Designing an antibody Fv against a DUF739 family protein

The target is a DUF739 family protein from Dysosmobacter, possibly a single domain of it.

Target sequence: MKIPRYGKLSARLRELGLSQTDLAYALHLSPGAISQRMQGNTAWNIEEMYRTMELCRISPEEMHIYFPDPATQRGRRSA

Starting Fv: VH: QVQLQESGPGLVKPSQTLSLTCTVSAYSTTSGLLWNWIRQHPGKGLEWIGYINSSGSTNYNPSLKSRVTISRDTSKNQFSLKLSSVTAADTAVYYCARSLGSTLFESWGQGTTLTVSS VL: DIQMTQSPSSLSASVGDRVTITCRASQNINYFLAWYQQKPGKVPKPLIRSAKFVQSGVPSRFSGSGSGTDFTLTISSLQPEDVATYFCHQYYSSPATFGAGTKLELK

A model of the two together, with the target as the first chain:
């Protein structure tokens, strides 16, 4: 896989010692449902994004780094 | 729903070590959980003491760090607080509490009053 | 350490009143703020996370707002069961710190 859409979010979870299971717990979702969101196969709703940001210590200014717009990922490195 | 319950002596003399235990009714395998101690002073002040995480690593309030040890006994679903060299200023209600990562304290024990008196 | 200044320290209000309680941080804490309700003789109960997100089971009359340094808890129409002390809590940086509390009483 080249650059996954949520690769920065995955790296942030690992940096904080958190897992997708911790995120599933926080969002009241199954591990499978979180995996689908992390793969970009299903959408995050706004409340799920804010809860994830809280857990991952992400500020609103940084939201676009961790939850990138699909249109802006066309061959661009976010950073 | 997780339940937490504090237990301890109620009364401790100055200069002694306070020892409290928190028993957790349903131990979770979620790796991001933090097991916290918080105290509430007379006059309603709340003060975070510290936590122990799922791997056994600790983090303490710098104001108390020299006197605090938090430990766990996973076989008994317990974690414990030791606070050395107590004074009257350590009189408070002591709570254990759970959080997921460094966020709000989602679940609290019912608290145990500890009085430091000669 | 980040100091959390709560105001007022106490207030009295009538059933049906709109009540506001404020919390000010000594430095920018972004949105990393929670509100708790503590009824007499009871443990603190979380009401609001991330400044504005109401916890499950909390009545809709409770709301939170603010970011940065200034935060507000609002009760849109006070009920008798809302008599309690309310605390704010910053979790932006260690150590976690709390406001001194606001004691809310009925007139």
């Amino acid at each position: 896989m080249k650059i996954p859409r949520y690769g920065k979010l995955s790296a942030r979870l690992r940096e904080l010692g958190l897992s997708q299971t911790d995120l599933a717990y926080a969002l009241h979702l199954s591990p499978g449902a979180i995996s689908q969101r992390m793969q970009g196969n299903t959408a995050w709703n706004i409340e799920e994004m804010y809860r994830t940001m809280e857990l991952c210590r992400i500020s609103p200014e940084e939201m676009h780094i961790y939850f990138p717009d699909p249109a802006t990922q066309r061959g661009r490195r976010s950073a | 729903q997780v339940q937490l319950q504090e237990s301890g002596p109620g009364l401790v003399k100055p200069s002694q070590t306070l020892s409290l235990t928190c028993t957790v009714s349903a131990y979770s395998t979620t790796s991001g959980l933090l097991w916290n101690w918080i105290r509430q002073h007379p006059g309603k002040g709340l003060e975070w003491i510290g936590y122990i995480n799922s791997s056994g690593s600790t983090n303490y309030n710098p104001s108390l760090k020299s006197r605090v040890t938090i430990s766990r006994d996973t076989s008994k679903n317990q974690f414990s607080l030791k606070l050395s060299s107590v004074t009257a200023a350590d009189t408070a209600v002591y709570y254990c509490a759970r959080s997921l990562g460094s966020t709000l304290f989602e679940s609290w024990g019912q608290g145990t009053t500890l009085t430091v008196s000669s | 350490d980040i100091q959390m200044t709560q105001s007022p320290s106490s207030l009295s209000a009538s059933v049906g009143d709109r009540v506001t309680i404020t919390c000010r941080a000594s430095q920018n804490i972004n949105y990393f703020l929670a509100w708790y309700q503590q009824k007499p003789g009871k443990v603190p109960k979380p009401l609001i996370r991330s400044a504005k997100f109401v916890q499950s089971g909390v009545p809709s009359r409770f709301s939170g707002s603010g970011s940065g340094t200034d935060f507000t808890l609002t009760i849109s129409s006070l009920q008798p069961e809302d008599v309690a002390t309310y605390f704010c809590h910053q979790y932006y940086s260690s150590p976690a710190t709390f406001g001194a509390g606001t004691k809310l009483e009925l007139k």

The site has two parts. One runs from a loop at G17 into a helix bearing T21, D22, Y25 and A26. The other comprises helical Y50, R51, M53, E54 and L55, the loop from R57 to S59, and P60. Binder residues carry the prefix HC (heavy chain) or LC (light chain), and unprefixed residues are the target's. Numbering is sequential along each chain and follows no antibody scheme.

At the outset, the heavy chain covers D22 and Y25, while the light chain gathers around E54 and R57. All structures and binding changes here are computed predictions, not measurements. Each mutant is built from, and compared with, the working design: the best so far, initially the starting Fv.

1. HC T103H with HC E106F likely makes the Fv a far looser binder than the working design. In CDR-H3, HC T103 lies against E54 and HC E106 hydrogen-bonds to Y25. The new rings may crowd the interface, and phenylalanine cannot keep that bond. The mutant has no reliable placement, however, so its contacts are unknown. Neither replacement is kept.

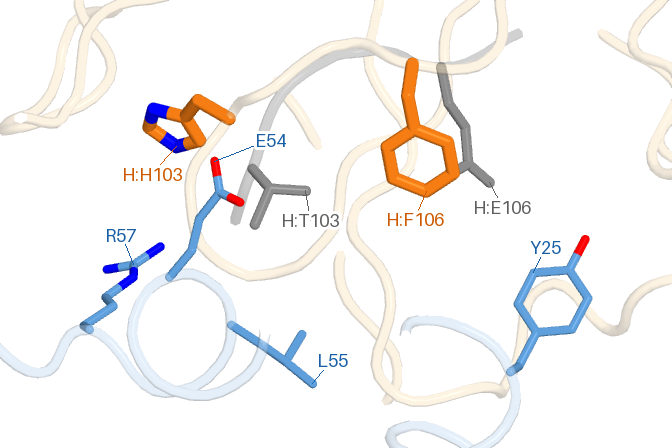
HC T103H and HC E106F near Y25, E54, L55 and R57, with old side chains gray, new ones orange and target residues blue. Only one of the repeated predictions is pictured each time, with dashes for its possible hydrogen bonds; the description keeps to bonds found in a majority of the models.

2. Carrying LC R49Y and LC V54L, the Fv is predicted to be severely impaired in binding. Framework residue LC R49 forms a salt bridge with E54, despite sitting near the positive R51, while LC V54 makes no consistent contact. Losing the bridge is a plausible cost, though the modelled complex is too uncertain to confirm it. The working design stands.

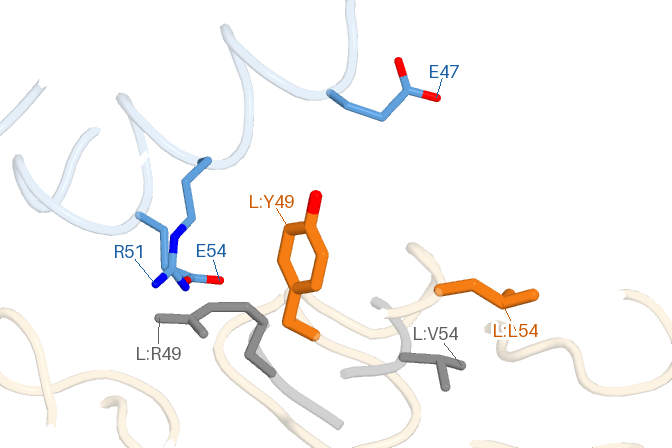
LC R49Y and LC V54L with target E47, R51 and E54.

3. The predicted grip of the HC L100F, LC F32W mutant loosens sharply. HC L100 nestles among D22, Y25, A26 and L55, and LC F32 rests on E54 and R57. Both replacements enlarge side chains that are already packed, so crowding may be responsible, although no dependable binding position emerges. Both are dropped.

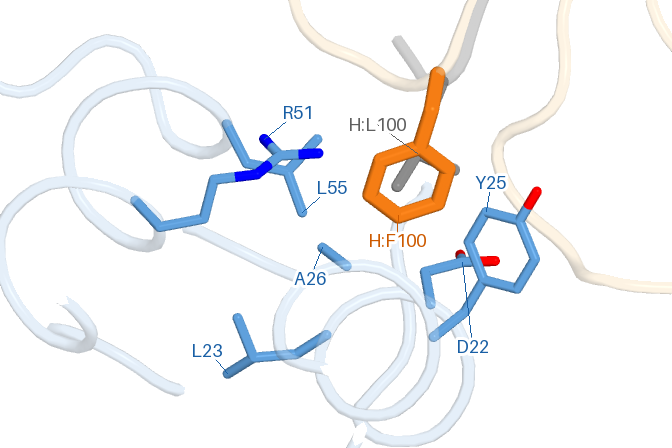
HC L100F, with the mutant laid onto the earlier design's pose, among target D22, L23, Y25, A26, R51 and L55.

4. The Fv bearing HC T103A and LC F53Y is predicted to underperform the working design by a wide margin. Alanine trims the threonine that meets E54, and tyrosine adds a hydroxyl to the ring that meets Y50. Without a trustworthy structure for the mutant, contacts cannot explain why such modest changes cost so much. Neither is retained.

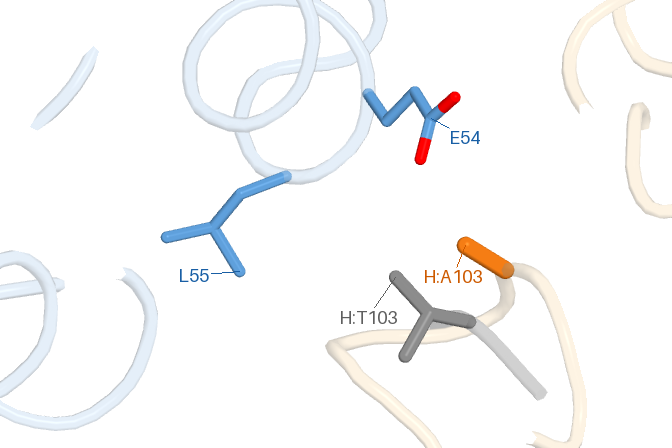
HC T103A beside target E54 and L55.

5. In the prediction, HC R98N with LC F32L appears to compromise binding heavily. Asparagine is probably too short to reproduce the hydrogen bond from HC R98 to Y25, and leucine offers E54 and R57 a smaller, branched surface. The mutant cannot be placed with confidence, and neither replacement can be blamed alone. The pair is discarded.

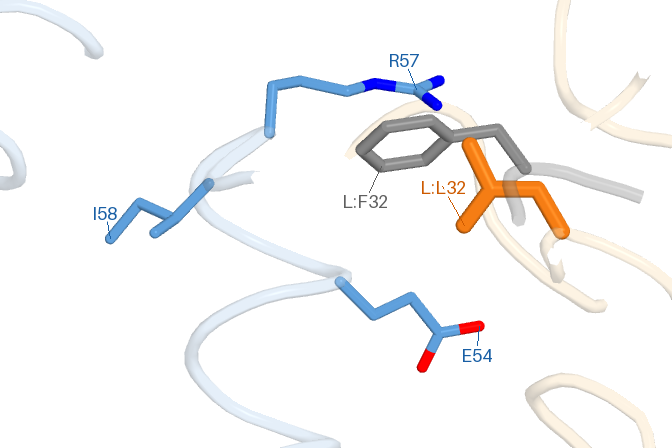
LC F32L beside target E54, R57 and I58.

6. Following HC S31K, LC Y91F and LC Y92R, the complex shows greatly impaired predicted binding. The replacements remove the hydroxyls through which HC S31 bonds to D22 and LC Y91 to E54, which may account for the loss. LC Y92 holds R57 through its backbone, as arginine could in principle, but the new arrangement is unresolved. None is carried forward.

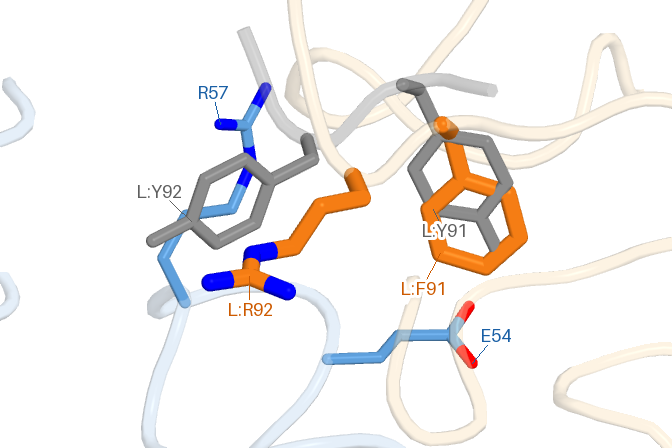
LC Y91F and LC Y92R with target E54 and R57.

7. HC T30S, HC S31I and LC Y31T together likely make the Fv a looser binder. HC S30 gains a hydrogen bond to D22, but HC I31 gives up its predecessor's bonds there and only grazes G17. LC Y31 spans M53, E54, S59 and P60 and bonds to the I58 backbone, whereas threonine holds none of these. Nearby, LC F32 and LC Y91 lose packing on E54 as LC R49 gains it. The losses seem to dominate, and the mutant is set aside.

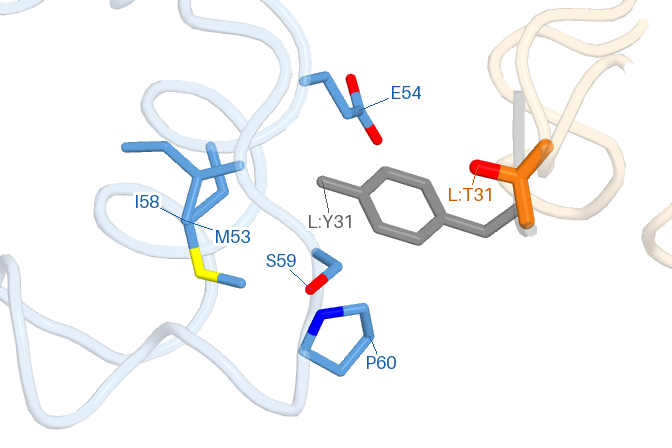
LC Y31T with target M53, E54, I58, S59 and P60.

8. With HC T30S and LC F32Y, the Fv is impaired in computed binding. This time serine makes no lasting contact in place of the threonine's packing on D22. LC Y32 keeps R57 but leaves E54. Elsewhere, HC L100 slips off Y25 and LC Y31 off S59, although HC T103 gains L55. Thinner packing overall is the probable cause, and the working design is unchanged.

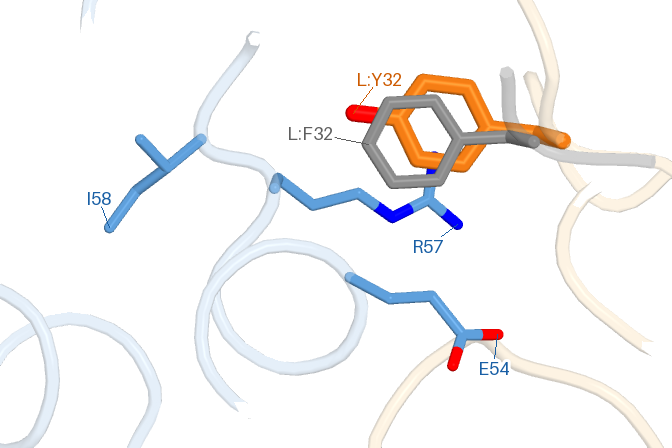
LC F32Y beside target E54, R57 and I58.

9. The modelled hold of the LC N30M, LC F53Y mutant slackens greatly. LC N30 only skims S59, P60 and E61, and LC F53 leans on Y50. No credible pose is found for their successors. Mutant 4 shares LC F53Y, which casts suspicion on the added hydroxyl without isolating it. Both replacements are rejected.

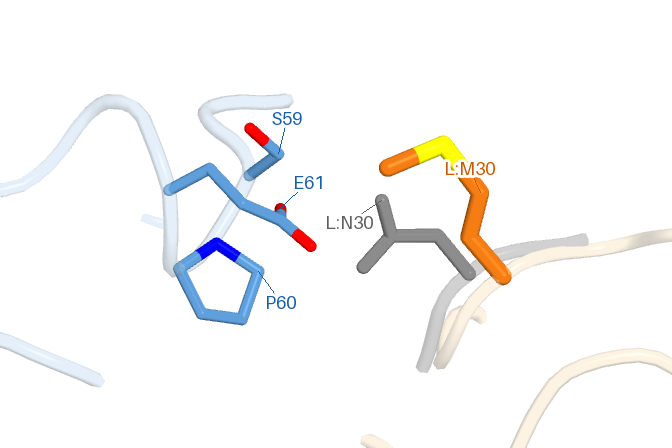
LC N30M near target S59, P60 and E61.

10. The Fv bearing HC T30L and LC S50G is predicted to outperform the working design. Where threonine meets only D22, HC L30 lies across T21, D22 and Y25, suggesting that a longer nonpolar side chain suits this helix face. Glycine surrenders the hydrogen bond from LC S50 to E54, but may give its neighbours room: LC R49 now packs against E54, LC Y31 against I58, and HC T103 shifts from E54 to L55. The credit cannot be divided, and both replacements enter the working design.

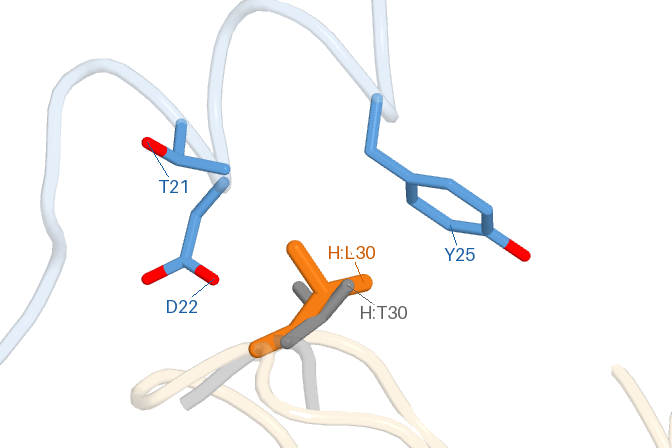
HC T30L with target T21, D22 and Y25.

11. As modelled, HC T103I, LC F32E and LC Y92F appear to weaken binding greatly. HC I103 still meets L55, and LC F92 keeps the backbone bond to R57. LC E32 trades packing on E54 and R57 for a salt bridge to R57, while LC Y31 loses its packing on I58 and LC F53 leaves Y50. The bridge may not repay the lost packing and the cost of placing an acid near E54. All are dropped.

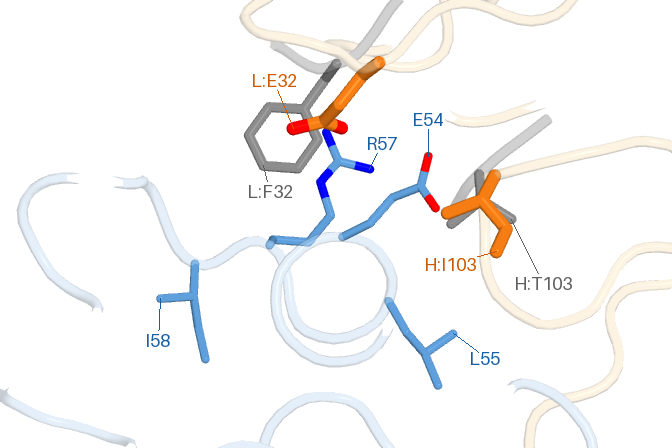
HC T103I and LC F32E with target E54, L55, R57 and I58.

12. After HC L30H, HC L100I and LC F53V, the complex shows much poorer predicted binding. HC H30 retains only Y25, HC I100 loses D22, and LC V53 no longer reaches Y50. The bond from HC E106 to Y25 also disappears. Isoleucine and valine are still nonpolar, so shape and reach probably matter as well as hydrophobicity. The working design stays as it is.

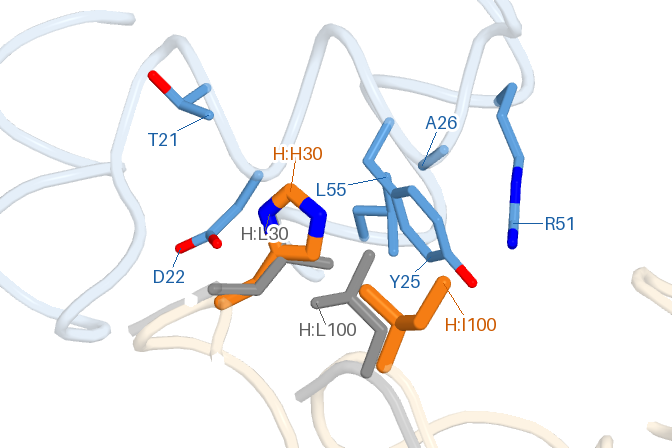
HC L100I and HC L30H among target T21, D22, Y25, A26, R51 and L55.

13. HC L30A, HC E106G and LC Y31V likely make the Fv a much looser binder. Alanine gives up the packing on T21, D22 and Y25, and glycine the bond to Y25. LC V31 touches L55 in place of the tyrosine's broad packing and its bonds to the target backbone. The Fv adopts a different pose, perhaps because anchors on both parts of the site shrink at once. None is kept.

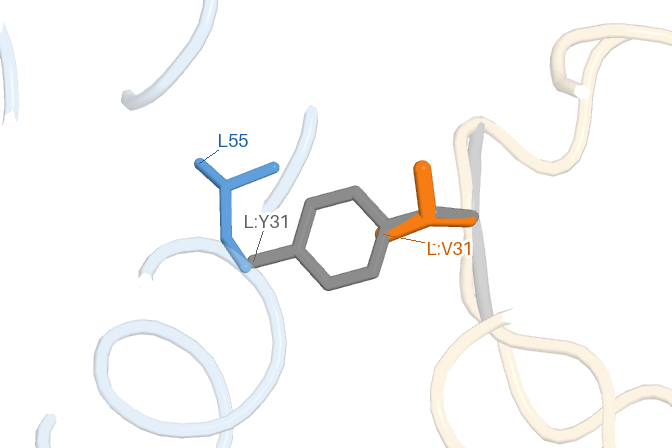
LC Y31V near target L55, with the old binder laid onto the new pose.

14. Carrying HC L30K and LC R49G, the Fv is expected to bind less well. Lysine keeps D22 but not T21 or Y25, and the neighbouring HC S31 loses its backbone bond to D22. Glycine removes the like charge beside R51, along with the arginine's packing and its salt bridge to E54. New packing of LC Y31 on M53 and LC F53 on E47 apparently does not compensate, and the pair is discarded.

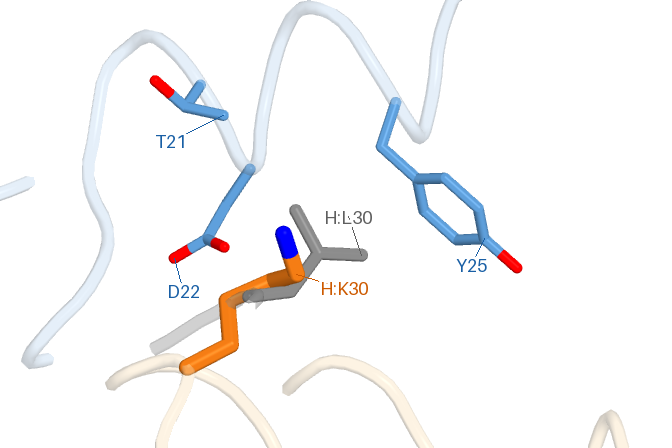
HC L30K with target T21, D22 and Y25.

15. The predicted grip of the HC L30G, HC S31R, HC E106K mutant loosens drastically. Glycine leaves the helix face uncovered. Arginine merely brushes G17, L18, S19 and D22, making no salt bridge to replace the serine's hydrogen bonds, and lysine loses the bond to Y25. LC Y31 gains packing on M53, but that seems small beside the heavy chain's losses. The working design stands.

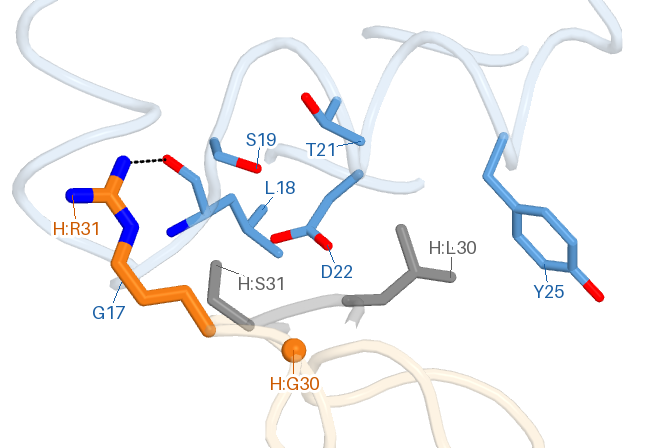
HC S31R and HC L30G with target G17, L18, S19, T21, D22 and Y25.

16. The Fv bearing LC N30T, LC Y31W and LC F32L outperforms the working design in predicted binding. LC T30 makes no steady contact. Tryptophan keeps E54, P60 and the bond to the I58 backbone, and exchanges the tyrosine's other contacts for packing on Y50 and M53. Its broad ring, with an NH donor, plausibly suits this patch, though its effect is not isolated. LC L32 preserves packing on E54 and R57, so the loss in mutant 5 may reflect HC R98N or the different surroundings. All three join the working design.

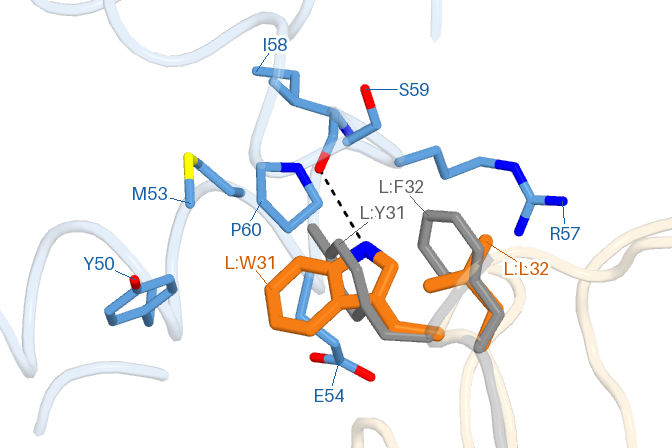
LC Y31W and LC F32L with target Y50, M53, E54, R57, I58, S59 and P60.

17. By computation, HC S102Q with LC L32G appears to compromise binding severely. HC Q102 loses the serine's backbone bond to R57, and glycine removes the packing on E54 and R57. LC Y91 also loses its backbone bond to R57, and HC L30 lifts off D22. Backbone bonds, it seems, depend on the side chains that position the loops. Neither replacement is retained.

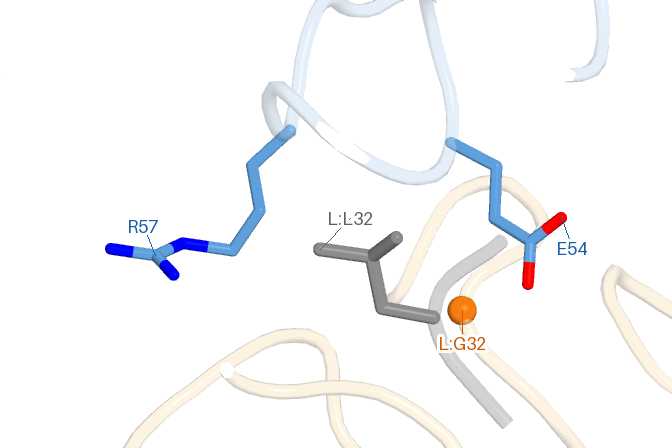
LC L32G beside target E54 and R57.

18. Following LC W31Y and LC Y91F, the complex shows impaired binding in the model. The restored tyrosine touches only P60, a smaller footprint than it has in earlier designs. LC F91 keeps its packing on E54 and backbone bond to R57, but cannot hydrogen-bond to E54. LC L32 also leaves R57, while HC T103 gains E54 and LC F53 gains E47. Either replacement could underlie the decline, and both are dropped.

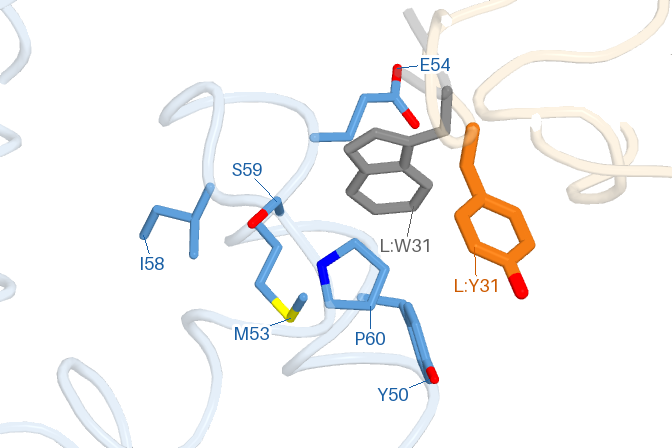
LC W31Y with target Y50, M53, E54, I58, S59 and P60.

The best design overall is mutant 16, which carries HC T30L, LC N30T, LC Y31W, LC F32L and LC S50G. It is predicted to bind far better than the starting Fv, and its interface is modelled with confidence.

Final sequence: VH: QVQLQESGPGLVKPSQTLSLTCTVSAYSTLSGLLWNWIRQHPGKGLEWIGYINSSGSTNYNPSLKSRVTISRDTSKNQFSLKLSSVTAADTAVYYCARSLGSTLFESWGQGTTLTVSS VL: DIQMTQSPSSLSASVGDRVTITCRASQNITWLLAWYQQKPGKVPKPLIRGAKFVQSGVPSRFSGSGSGTDFTLTISSLQPEDVATYFCHQYYSSPATFGAGTKLELK

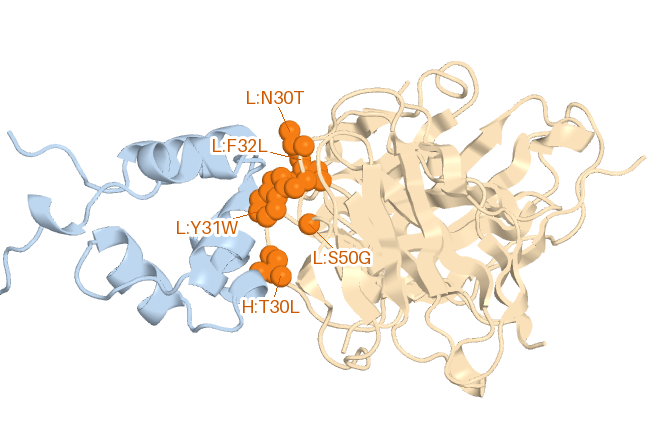
The whole final complex, with the target pale blue, the binder pale orange and side chains that differ from the start as orange spheres.

What does this target want from a binder? Every mutant combines replacements, so preferences at single positions are inferences. On the helix bearing D22 and Y25, the predictions favor leucines at HC 30 and HC 100 for packing, surrounded by hydrogen-bond partners: HC S31 and the HC G32 backbone for D22, and HC R98 and HC E106 for Y25.

Around E54 and R57, they favor a large aromatic donor at LC 31, preferably tryptophan, with a nonpolar side chain such as leucine at LC 32. Phenylalanine at LC 53 covers Y50, and threonine at HC 103 meets L55. E54 is best served by the charge of LC R49 and the hydroxyl of LC Y91, while LC 50 can be glycine. R57 is held by the backbones of HC S102, LC Y91 and LC Y92.

The predictions argue against cutting the main packing side chains down to very small ones, reshaping HC L100, and removing the polar partners of D22 and Y25. They also discourage trading close packing or hydrogen bonds for a new charge simply because an opposite charge lies nearby.